Nanobody variants against a winged helix domain

An aspartate stands out at this binding site, a charged loop residue set between a leucine and a proline on an otherwise largely helical surface. It belongs to the target, a winged helix DNA-binding domain-containing protein from Actinomycetes. All structures and binding effects described here come from prediction, and none from laboratory measurement.

Target sequence: MSVTEPTADALPQLEQLLLDPTRLTIVSLVSATNWCEFAFVRANAQLSDSALSKQLTTLGGAGLVEIRKGYVGRRPRTWVRATPAGRERLRTHLAGLQQIADRAQQAAAGLPDDDTDPGTGTSAS

Starting nanobody, 125 residues: QVQLVESGGGVVQPGRSLRLSCAASGSISNIVLMGWYRQAPGKQRELVASITSGGSYTNYADSVKGRFTISRDNSKNTMYLQMNSLKPEDTAVYYCYALQMTRPLSGFRIADVYWGQGTQVTVSS

A model of the two together, with the target as the first chain:
């Protein structure tokens, strides 16, 4: 007796939050280095302070990024990095998107050769 | 280079429908995700809907679930957004976007994001 999980198990897991291209860009930026300043992420994501702060709160609450506050001189600074789990989830998400794309392309390209010769399906090459 | 051309925007009364189209052209191989963003004047951009290559995975903002449907026609390299039961709150410029992975992920490559120029949707009595 065997129990088979349905089609949902055949699809790679995708990160719901990373389907938003803005959040994908943020996590990708901060995954490329260790700690990134808020201002660097803001400029490269082309967001306002409030928009980036909201995105970082969402991503931090999901465990994809870590936020650290500190100082440079007397000025407060905020630093962001991807968590180790966040880096892995990003990698898996992008690989999943690529697998889905590959399956779709293979289905379109892998159609039989116009069904021209099903009864003699060998090639003389 | 990927070019994205939106169409189908317009002015409609509340409760009516519109269908947006986004045609992709140029170097369109390996587009793994497409979707729609919208931005009302003075507001932040928000993700409306996204669809994977081949159409097997879709995602919607809570504000449009049950009213909007994203789909794509691979033979025409065109993505659609069917917008039913339109409300004044749906008034915005709608942008098509596409995520293209042009190289393998072996080096943690960031995928490229492309945007259309936008099409205006206005819902008013």
């Amino acid at each position: 007796m065997s129990v088979t999980e349905p089609t949902a198990d055949a699809l790679p897991q995708l990160e719901q939050l990373l389907l938003d291209p803005t959040r994908l860009t943020i996590v990708s930026l901060v995954s490329a280095t260790n700690w990134c300043e808020f201002a660097f992420v803001r400029a490269n994501a082309q967001l306002s302070d409030s928009a980036l702060s909201k995105q970082l709160t969402t991503l931090g609450g999901a465990g994809l990024v870590e936020i650290r506050k500190g100082y440079v001189g007397r000025r407060p600074r905020t630093w962001v990095r991807a968590t180790p789990a966040g880096r892995e989830r990003l990698r898996t998400h992008l690989a999943g998107l690529q697998q889905i794309a590959d399956r779709a392309q293979q289905a379109a390209a892998g159609l039989p050769d116009d069904d021209t010769d099903p009864g003699t399906g060998t090639s003389a090459s | 280079q990927v070019q994205l051309v939106e169409s189908g925007g317009g002015v409609v009364q509340p409760g009516r429908s519109l269908r947006l189209s986004c045609a992709a052209s140029g170097s369109i191989s390996n587009i793994v995700l497409m979707g729609w963003y919208r931005q009302a004047p003075g507001k932040q951009r928000e993700l409306v809907a996204s669809i994977t290559s081949g159409g097997s995975y879709t995602n919607y903002a809570d504000s449009v679930k049950g009213r909007f449907t994203i789909s794509r026609d691979n033979s025409k390299n065109t993505m659609y957004l069917q917008m039913n039961s339109l409300k004044p709150e749906d008034t915005a410029v709608y942008y098509c976007y596409a995520l293209q992975m042009t190289r393998p992920l072996s080096g943690f490559r960031i995928a490229d994001v492309y945007w259309g120029q936008g099409t205006q949707v206005t819902v008013s009595s």

Numbering is sequential along each chain and follows no antibody scheme. The aspartate is target Asp20, and the binder's framework residue Tyr37 hydrogen-bonds to it and to target Thr22. Nearby, the binder's CDR loops meet a helix bearing target Leu94, Leu97, Gln98 and Ala101. Each mutant is compared with the parent sequence, the best design up to that point. Every change is made in the binder.

(1) Met101Leu and Leu105Met both lie in CDR3. Met101 packs against target Leu94 and Gln98, and Leu105 against target Leu94 and Ala95. The mutant ranks higher and becomes the parent sequence. Leu101 retains target Leu94, Met105 has no lasting contact, and binder Ala111 now also reaches Leu94. Closer nonpolar packing around that leucine may explain the gain, but neither change can be credited alone.

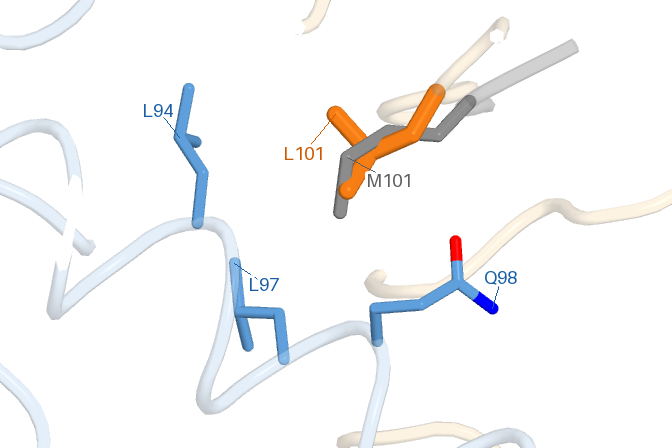
Met101Leu beside target Leu94, Leu97 and Gln98, with the old side chain gray, the new one orange and target residues blue. Only one of the repeated predictions is pictured each time, with dashes for its possible hydrogen bonds; some don't hold up in repeat predictions, and the text doesn't count them.

(2) Leu33Ser replaces a CDR1 leucine that rests on target Leu19. The computed ranking is essentially unchanged, and the parent sequence stays. Ser33 makes no consistent contact, binder Tyr97 loses its hydrogen bond to the target Leu19 backbone, and binder Ala111 leaves target Leu94. These contacts appear individually dispensable.

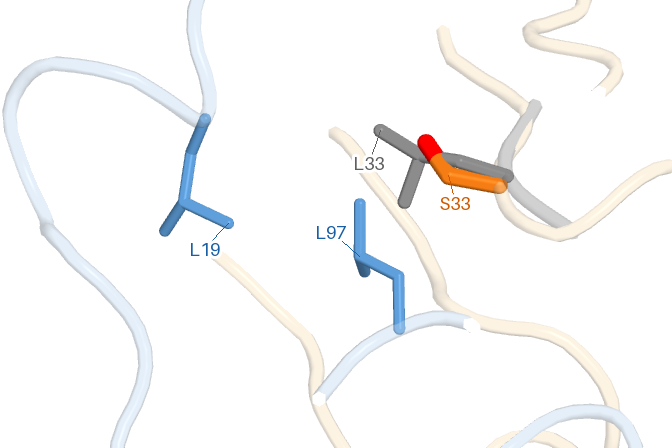
Leu33Ser near target Leu19 and Leu97.

(3) Leu33Ala is paired with Tyr97Asp in CDR3. Both original residues engage target Leu19, and Tyr97 also packs against target Pro21. The pair is computed to be strongly unfavorable, and no reliable binding mode emerges. Since a small residue was tolerated at position 33, suspicion falls on Asp97, which removes an aromatic ring and may bring negative charge near target Asp20.

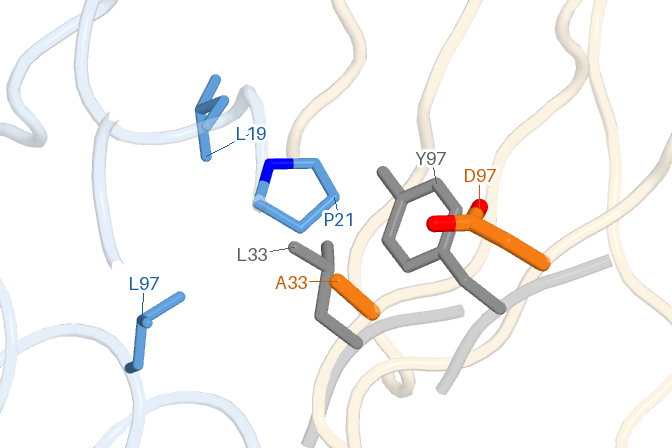
Tyr97Asp and Leu33Ala with target Leu19, Pro21 and Leu97.

(4) Ser50Leu and Gly54Gln enlarge two CDR2 residues that only graze target Leu19 and Ala104, respectively. This mutant ranks lower. Each new side chain packs against its target neighbor, but binder Leu33 and Asn59 lose target Leu19, and binder Leu47 loses target Asp20. The added bulk seems to displace existing contacts.

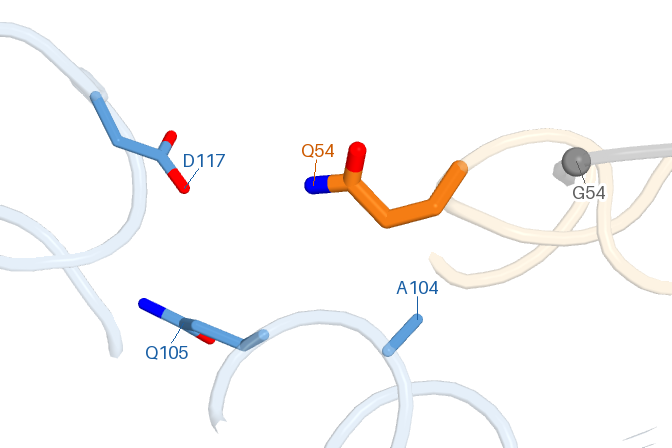
Gly54Gln near target Ala104, Gln105 and Asp117.

(5) Leu101Trp and Phe108Ala alter CDR3, where Leu101 lies against target Leu94 and Phe108 brushes target Arg91. The mutant ranks far lower. The prediction cannot place the binder with confidence. Tryptophan may be too large for the space beside target Leu94, although removing the phenylalanine ring could also contribute.

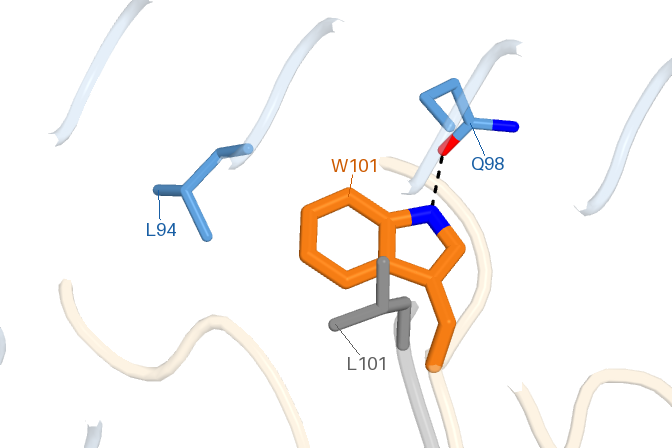
Leu101Trp beside target Leu94 and Gln98.

(6) Tyr97Phe removes the hydroxyl from a residue that hydrogen-bonds to the target Leu19 backbone, while Leu101His replaces a leucine packed on target Leu94. Together they are computed to be highly unfavorable. Phe97 keeps its contact with target Pro21, and His101 hydrogen-bonds to target Gln98, but the binder shifts and both positions 101 and 111 lose target Leu94. The Tyr97 hydrogen bond was lost harmlessly in mutant 2, so the histidine is the likelier cause.

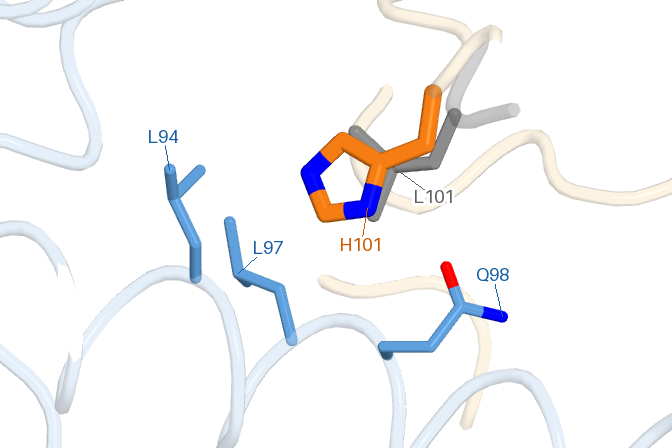
Leu101His among target Leu94, Leu97 and Gln98.

(7) Gly54Val, made alone, adds a branched side chain where CDR2 passes lightly over target Ala104. The computed ranking falls sharply. Val54 packs against target Ile100 and Ala104, yet the binder moves, separating its Arg109 from target Gln98 and its Ala111 from target Leu94. As with Gln54, a new local contact accompanies losses elsewhere, suggesting that the loop needs glycine's small size or backbone freedom.

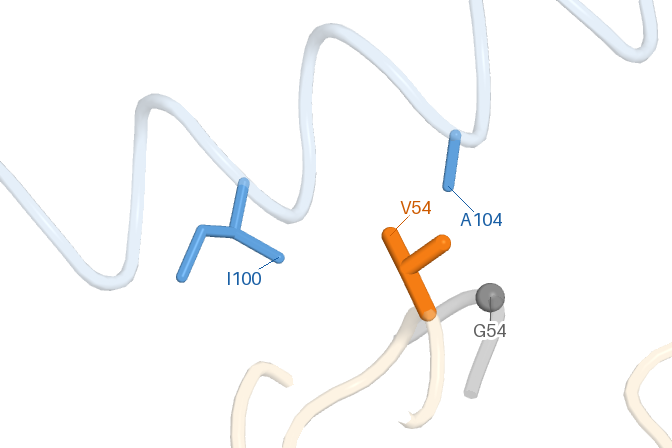
Gly54Val next to target Ile100 and Ala104.

(8) Leu33Phe puts an aromatic ring in place of the leucine touching target Leu19. It ranks far below the parent sequence, with no dependable model of the complex. Given the neutral result with serine, the position probably accepts a loss of volume much more readily than a large, rigid ring.

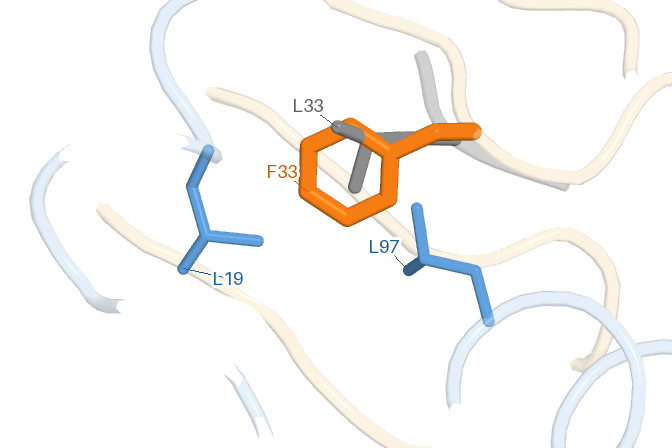
Leu33Phe near target Leu19 and Leu97.

(9) Val32Tyr and Leu33Ile change adjacent CDR1 residues. Val32 sits against target Leu97 and Ala101, and Leu33 against target Leu19. The combination is computed to be very unfavorable, and the binder's placement becomes uncertain. Tyrosine may crowd the target helix, or isoleucine's branch near the backbone may fit poorly; this mutant cannot distinguish the two.

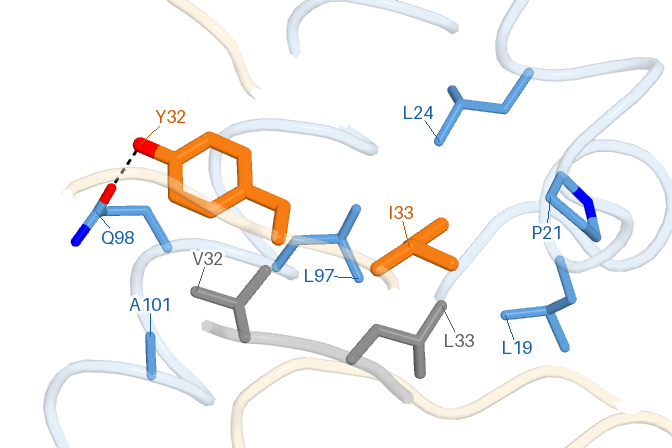
Val32Tyr and Leu33Ile with target Leu19, Leu97, Ala101 and their neighbors.

(10) Arg109Leu removes a charged CDR3 side chain that lies along target Gln98. The change is computed to be favorable and enters the parent sequence. Leu109 keeps that contact and adds target Leu94, plausibly extending the nonpolar cluster there. The gain comes despite binder Leu33, Leu47 and Ser53 losing their contacts with target Leu19, Asp20 and Ala101, respectively.

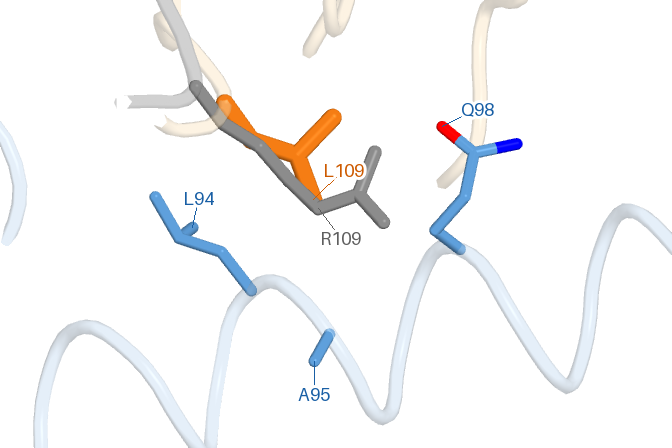
Arg109Leu against target Leu94, Ala95 and Gln98.

(11) Ser56Arg in CDR2 accompanies Leu99Val in CDR3. Ser56 scarcely reaches target Leu11 and Ile100, whereas Leu99 packs against target Leu24. The mutant ranks higher, and both changes are carried forward. Val99 still meets target Leu24, and binder Leu33 regains target Leu19. Arg56, however, lies near target Arg103, where like charges should repel. The smaller valine may let the surfaces settle together, but the contacts do not clearly explain the improvement.

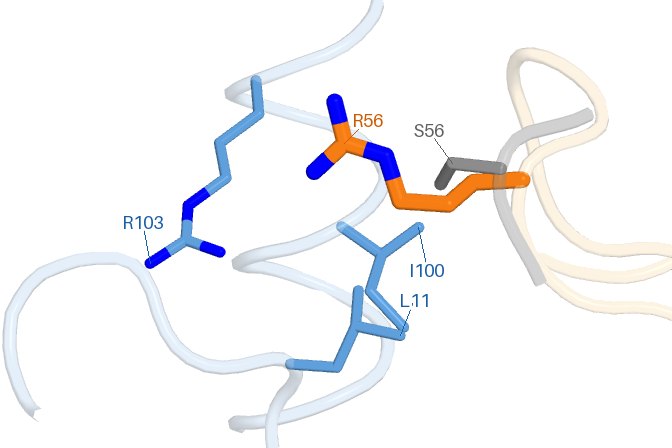
Ser56Arg near target Leu11, Ile100 and Arg103.

(12) Leu101Asp introduces a carboxylate where the leucine now packs against both target Leu94 and Gln98. The mutant ranks far lower. Asp101 makes only glancing contact with either, while binder Phe108 loses target Arg91 and binder Leu109 loses target Gln98. This single change is the clearest evidence that position 101 needs nonpolar packing, which a short, charged side chain cannot supply.

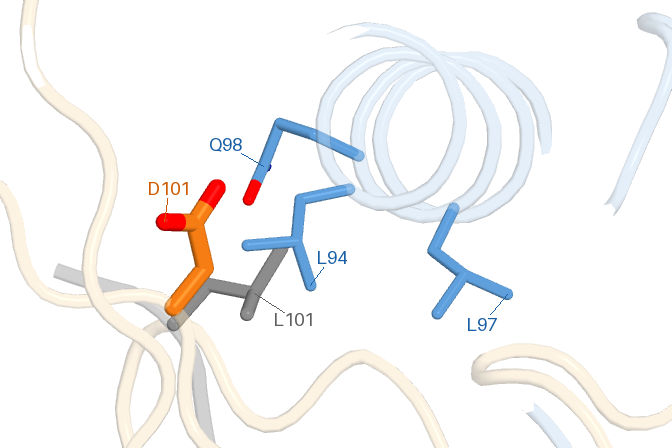
Leu101Asp among target Leu94, Leu97 and Gln98.

(13) Leu33Glu and Leu109Met replace the leucines that meet target Leu19 and the target Leu94–Gln98 patch, respectively. The pair is computed to be unfavorable. Met109 keeps both contacts and adds target Ala95, but Glu33 only skims target Leu19 and Leu97. Binder Tyr97 loses its hydrogen bond, and binder Phe108 leaves target Arg91. A charge beside two target leucines is the more plausible liability, though it is not tested alone.

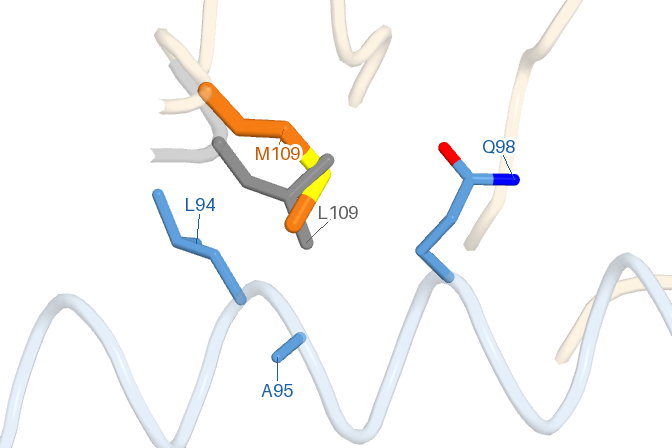
Leu109Met against target Leu94, Ala95 and Gln98.

(14) Leu101Arg and Phe108Tyr make CDR3 more polar. Leu101 contacts target Leu94 and Gln98, and Phe108 lies against target Arg91. A large drop in computed ranking follows. Arg101 hydrogen-bonds to target Gln98 and Tyr108 to target Arg87, but the binder shifts, and its Val32 loses target Ala101 and its Leu109 loses target Gln98. The new hydrogen bonds apparently cannot compensate for disrupted packing, including that of position 101 on target Leu94.

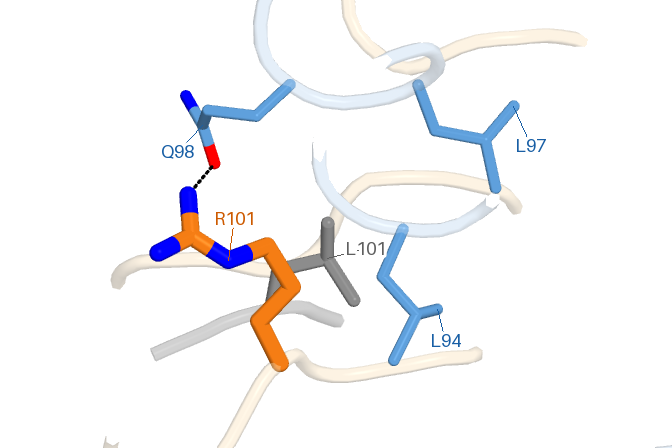
Leu101Arg beside target Leu94, Leu97 and Gln98.

(15) Tyr57Arg changes a CDR2 residue that by now has no stable target contact, and Leu109Phe enlarges the side chain on target Leu94 and Gln98. The mutant ranks about level with the parent sequence, which is retained. Arg57 hydrogen-bonds to the backbone of target Leu11 and Pro12, and Phe109 adds target Ala95. Position 109 seems to have room for a ring, but the extra contacts bring no net predicted benefit.

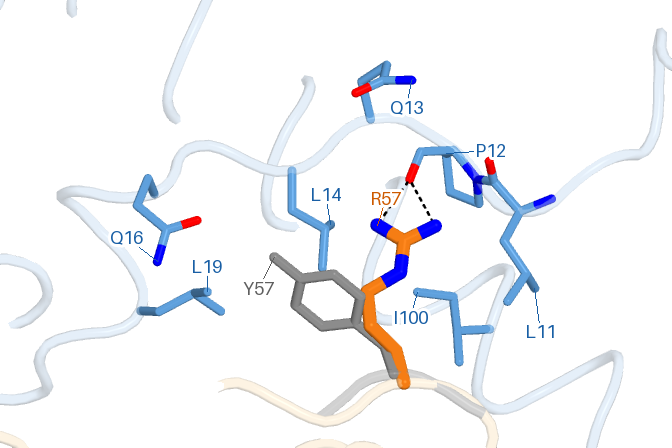
Tyr57Arg near target Leu11, Pro12 and surrounding residues.

(16) Tyr57Gly removes the same unengaged ring, while Asn59Tyr replaces a CDR2 residue touching target Leu19. The computed effect is neutral, and neither change is kept. Gly57 grazes target Asp9 and Leu11, and Tyr59 grazes target Leu11 and Leu19. Binder Thr52 gains target Leu11 and binder Ala111 gains target Leu24, while binder Leu33 and Tyr97 lose their interactions with target Leu19. Gains and losses may simply balance.

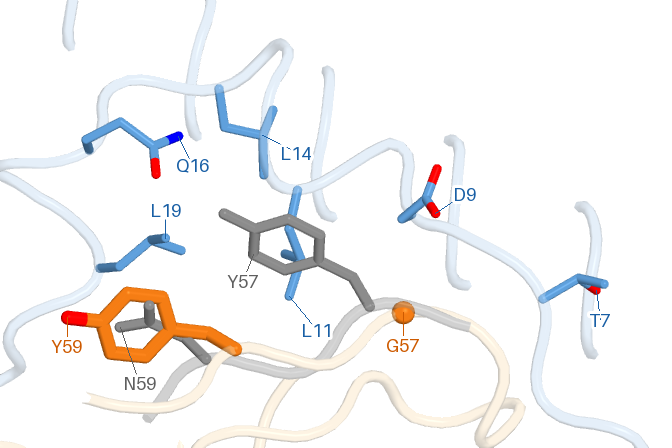
Tyr57Gly and Asn59Tyr with target Asp9, Leu11, Leu19 and nearby residues.

(17) Val32Leu lengthens the residue on target Leu97 and Ala101, and Leu101Asn puts an amide in place of the leucine on target Leu94 and Gln98. The mutant ranks below the parent sequence. Leu32 trades target Ala101 for Gln98, to which Asn101 hydrogen-bonds. Binder Leu33 loses target Leu19, and binder Leu109 loses target Gln98. A polar residue at position 101 again gives up target Leu94, a likely cost, although Leu32 may share responsibility.

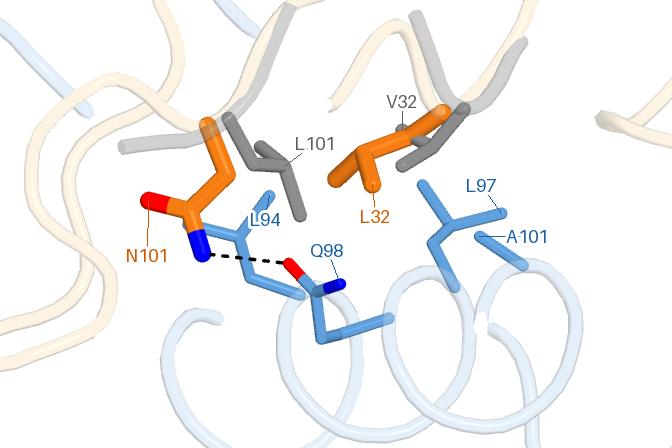
Val32Leu and Leu101Asn with target Leu94, Leu97, Gln98 and Ala101.

(18) Arg56Lys alters the positive residue near target Arg103, and Tyr57Arg again replaces the tyrosine that lacks a firm contact. The computed ranking hardly moves, leaving the parent sequence in place. Lys56 has no persistent partner. Arg57 hydrogen-bonds to the backbone of target Leu11 and Pro12 and packs against target Leu11 and Ile100, while binder Asn59 bonds to target Gln16. This edge of the interface appears to contribute little.

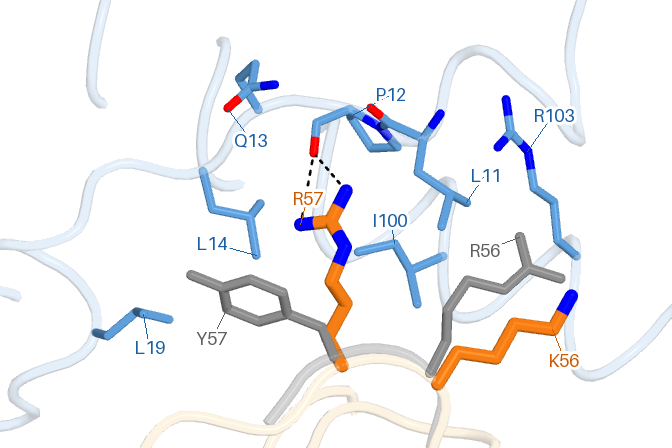
Tyr57Arg and Arg56Lys with target Leu11, Pro12, Ile100, Arg103 and their neighbors.

The best design overall is mutant 11, which carries Ser56Arg, Leu99Val, Met101Leu, Leu105Met and Arg109Leu. It ranks far higher than the starting nanobody, and its interface is predicted with confidence.

Final sequence: QVQLVESGGGVVQPGRSLRLSCAASGSISNIVLMGWYRQAPGKQRELVASITSGGRYTNYADSVKGRFTISRDNSKNTMYLQMNSLKPEDTAVYYCYAVQLTRPMSGFLIADVYWGQGTQVTVSS

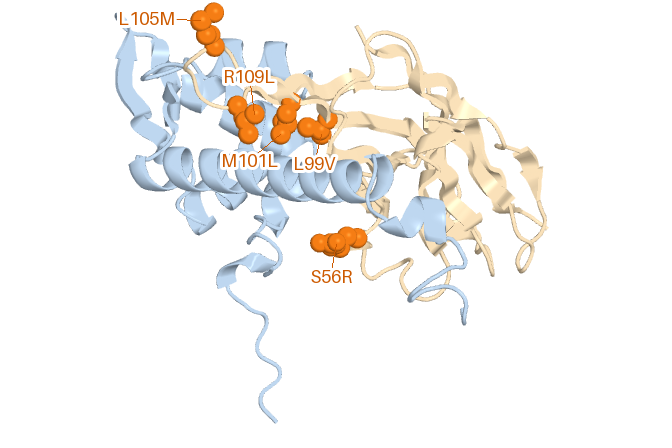
The final complex, with the target pale blue, the binder pale orange and side chains that differ from the start as orange spheres.

The predictions favor, above all, nonpolar packing around target Leu94 and Gln98. Binder position 101 does best with leucine, and position 109 prefers leucine to arginine, with phenylalanine apparently tolerated. Binder Ala111 adds to this cluster, and Phe108 rests on target Arg91 beside it. Compact aliphatic residues suit binder position 32, against target Leu97 and Ala101, and position 99, against target Leu24.

At the other patch, target Leu19 to Thr22, the final model relies on aromatic residues: binder Tyr37 hydrogen-bonds to Asp20 and Thr22, and joins Tyr97 and Trp115 around Pro21. Tyr37 and Trp115 were never varied, so their importance is inferred from structure alone. Binder positions 56 and 57 appear permissive, and extra hydrogen bonds there bring no computed advantage.

The predictions argue against polar, charged or very bulky residues at binder position 101, even those that hydrogen-bond to target Gln98. They also disfavor replacing Gly54, placing a ring at position 33 and, less certainly, enlarging Val32 or introducing negative charge at position 33 or 97. Added contacts are favored only when the binder stays seated on both patches.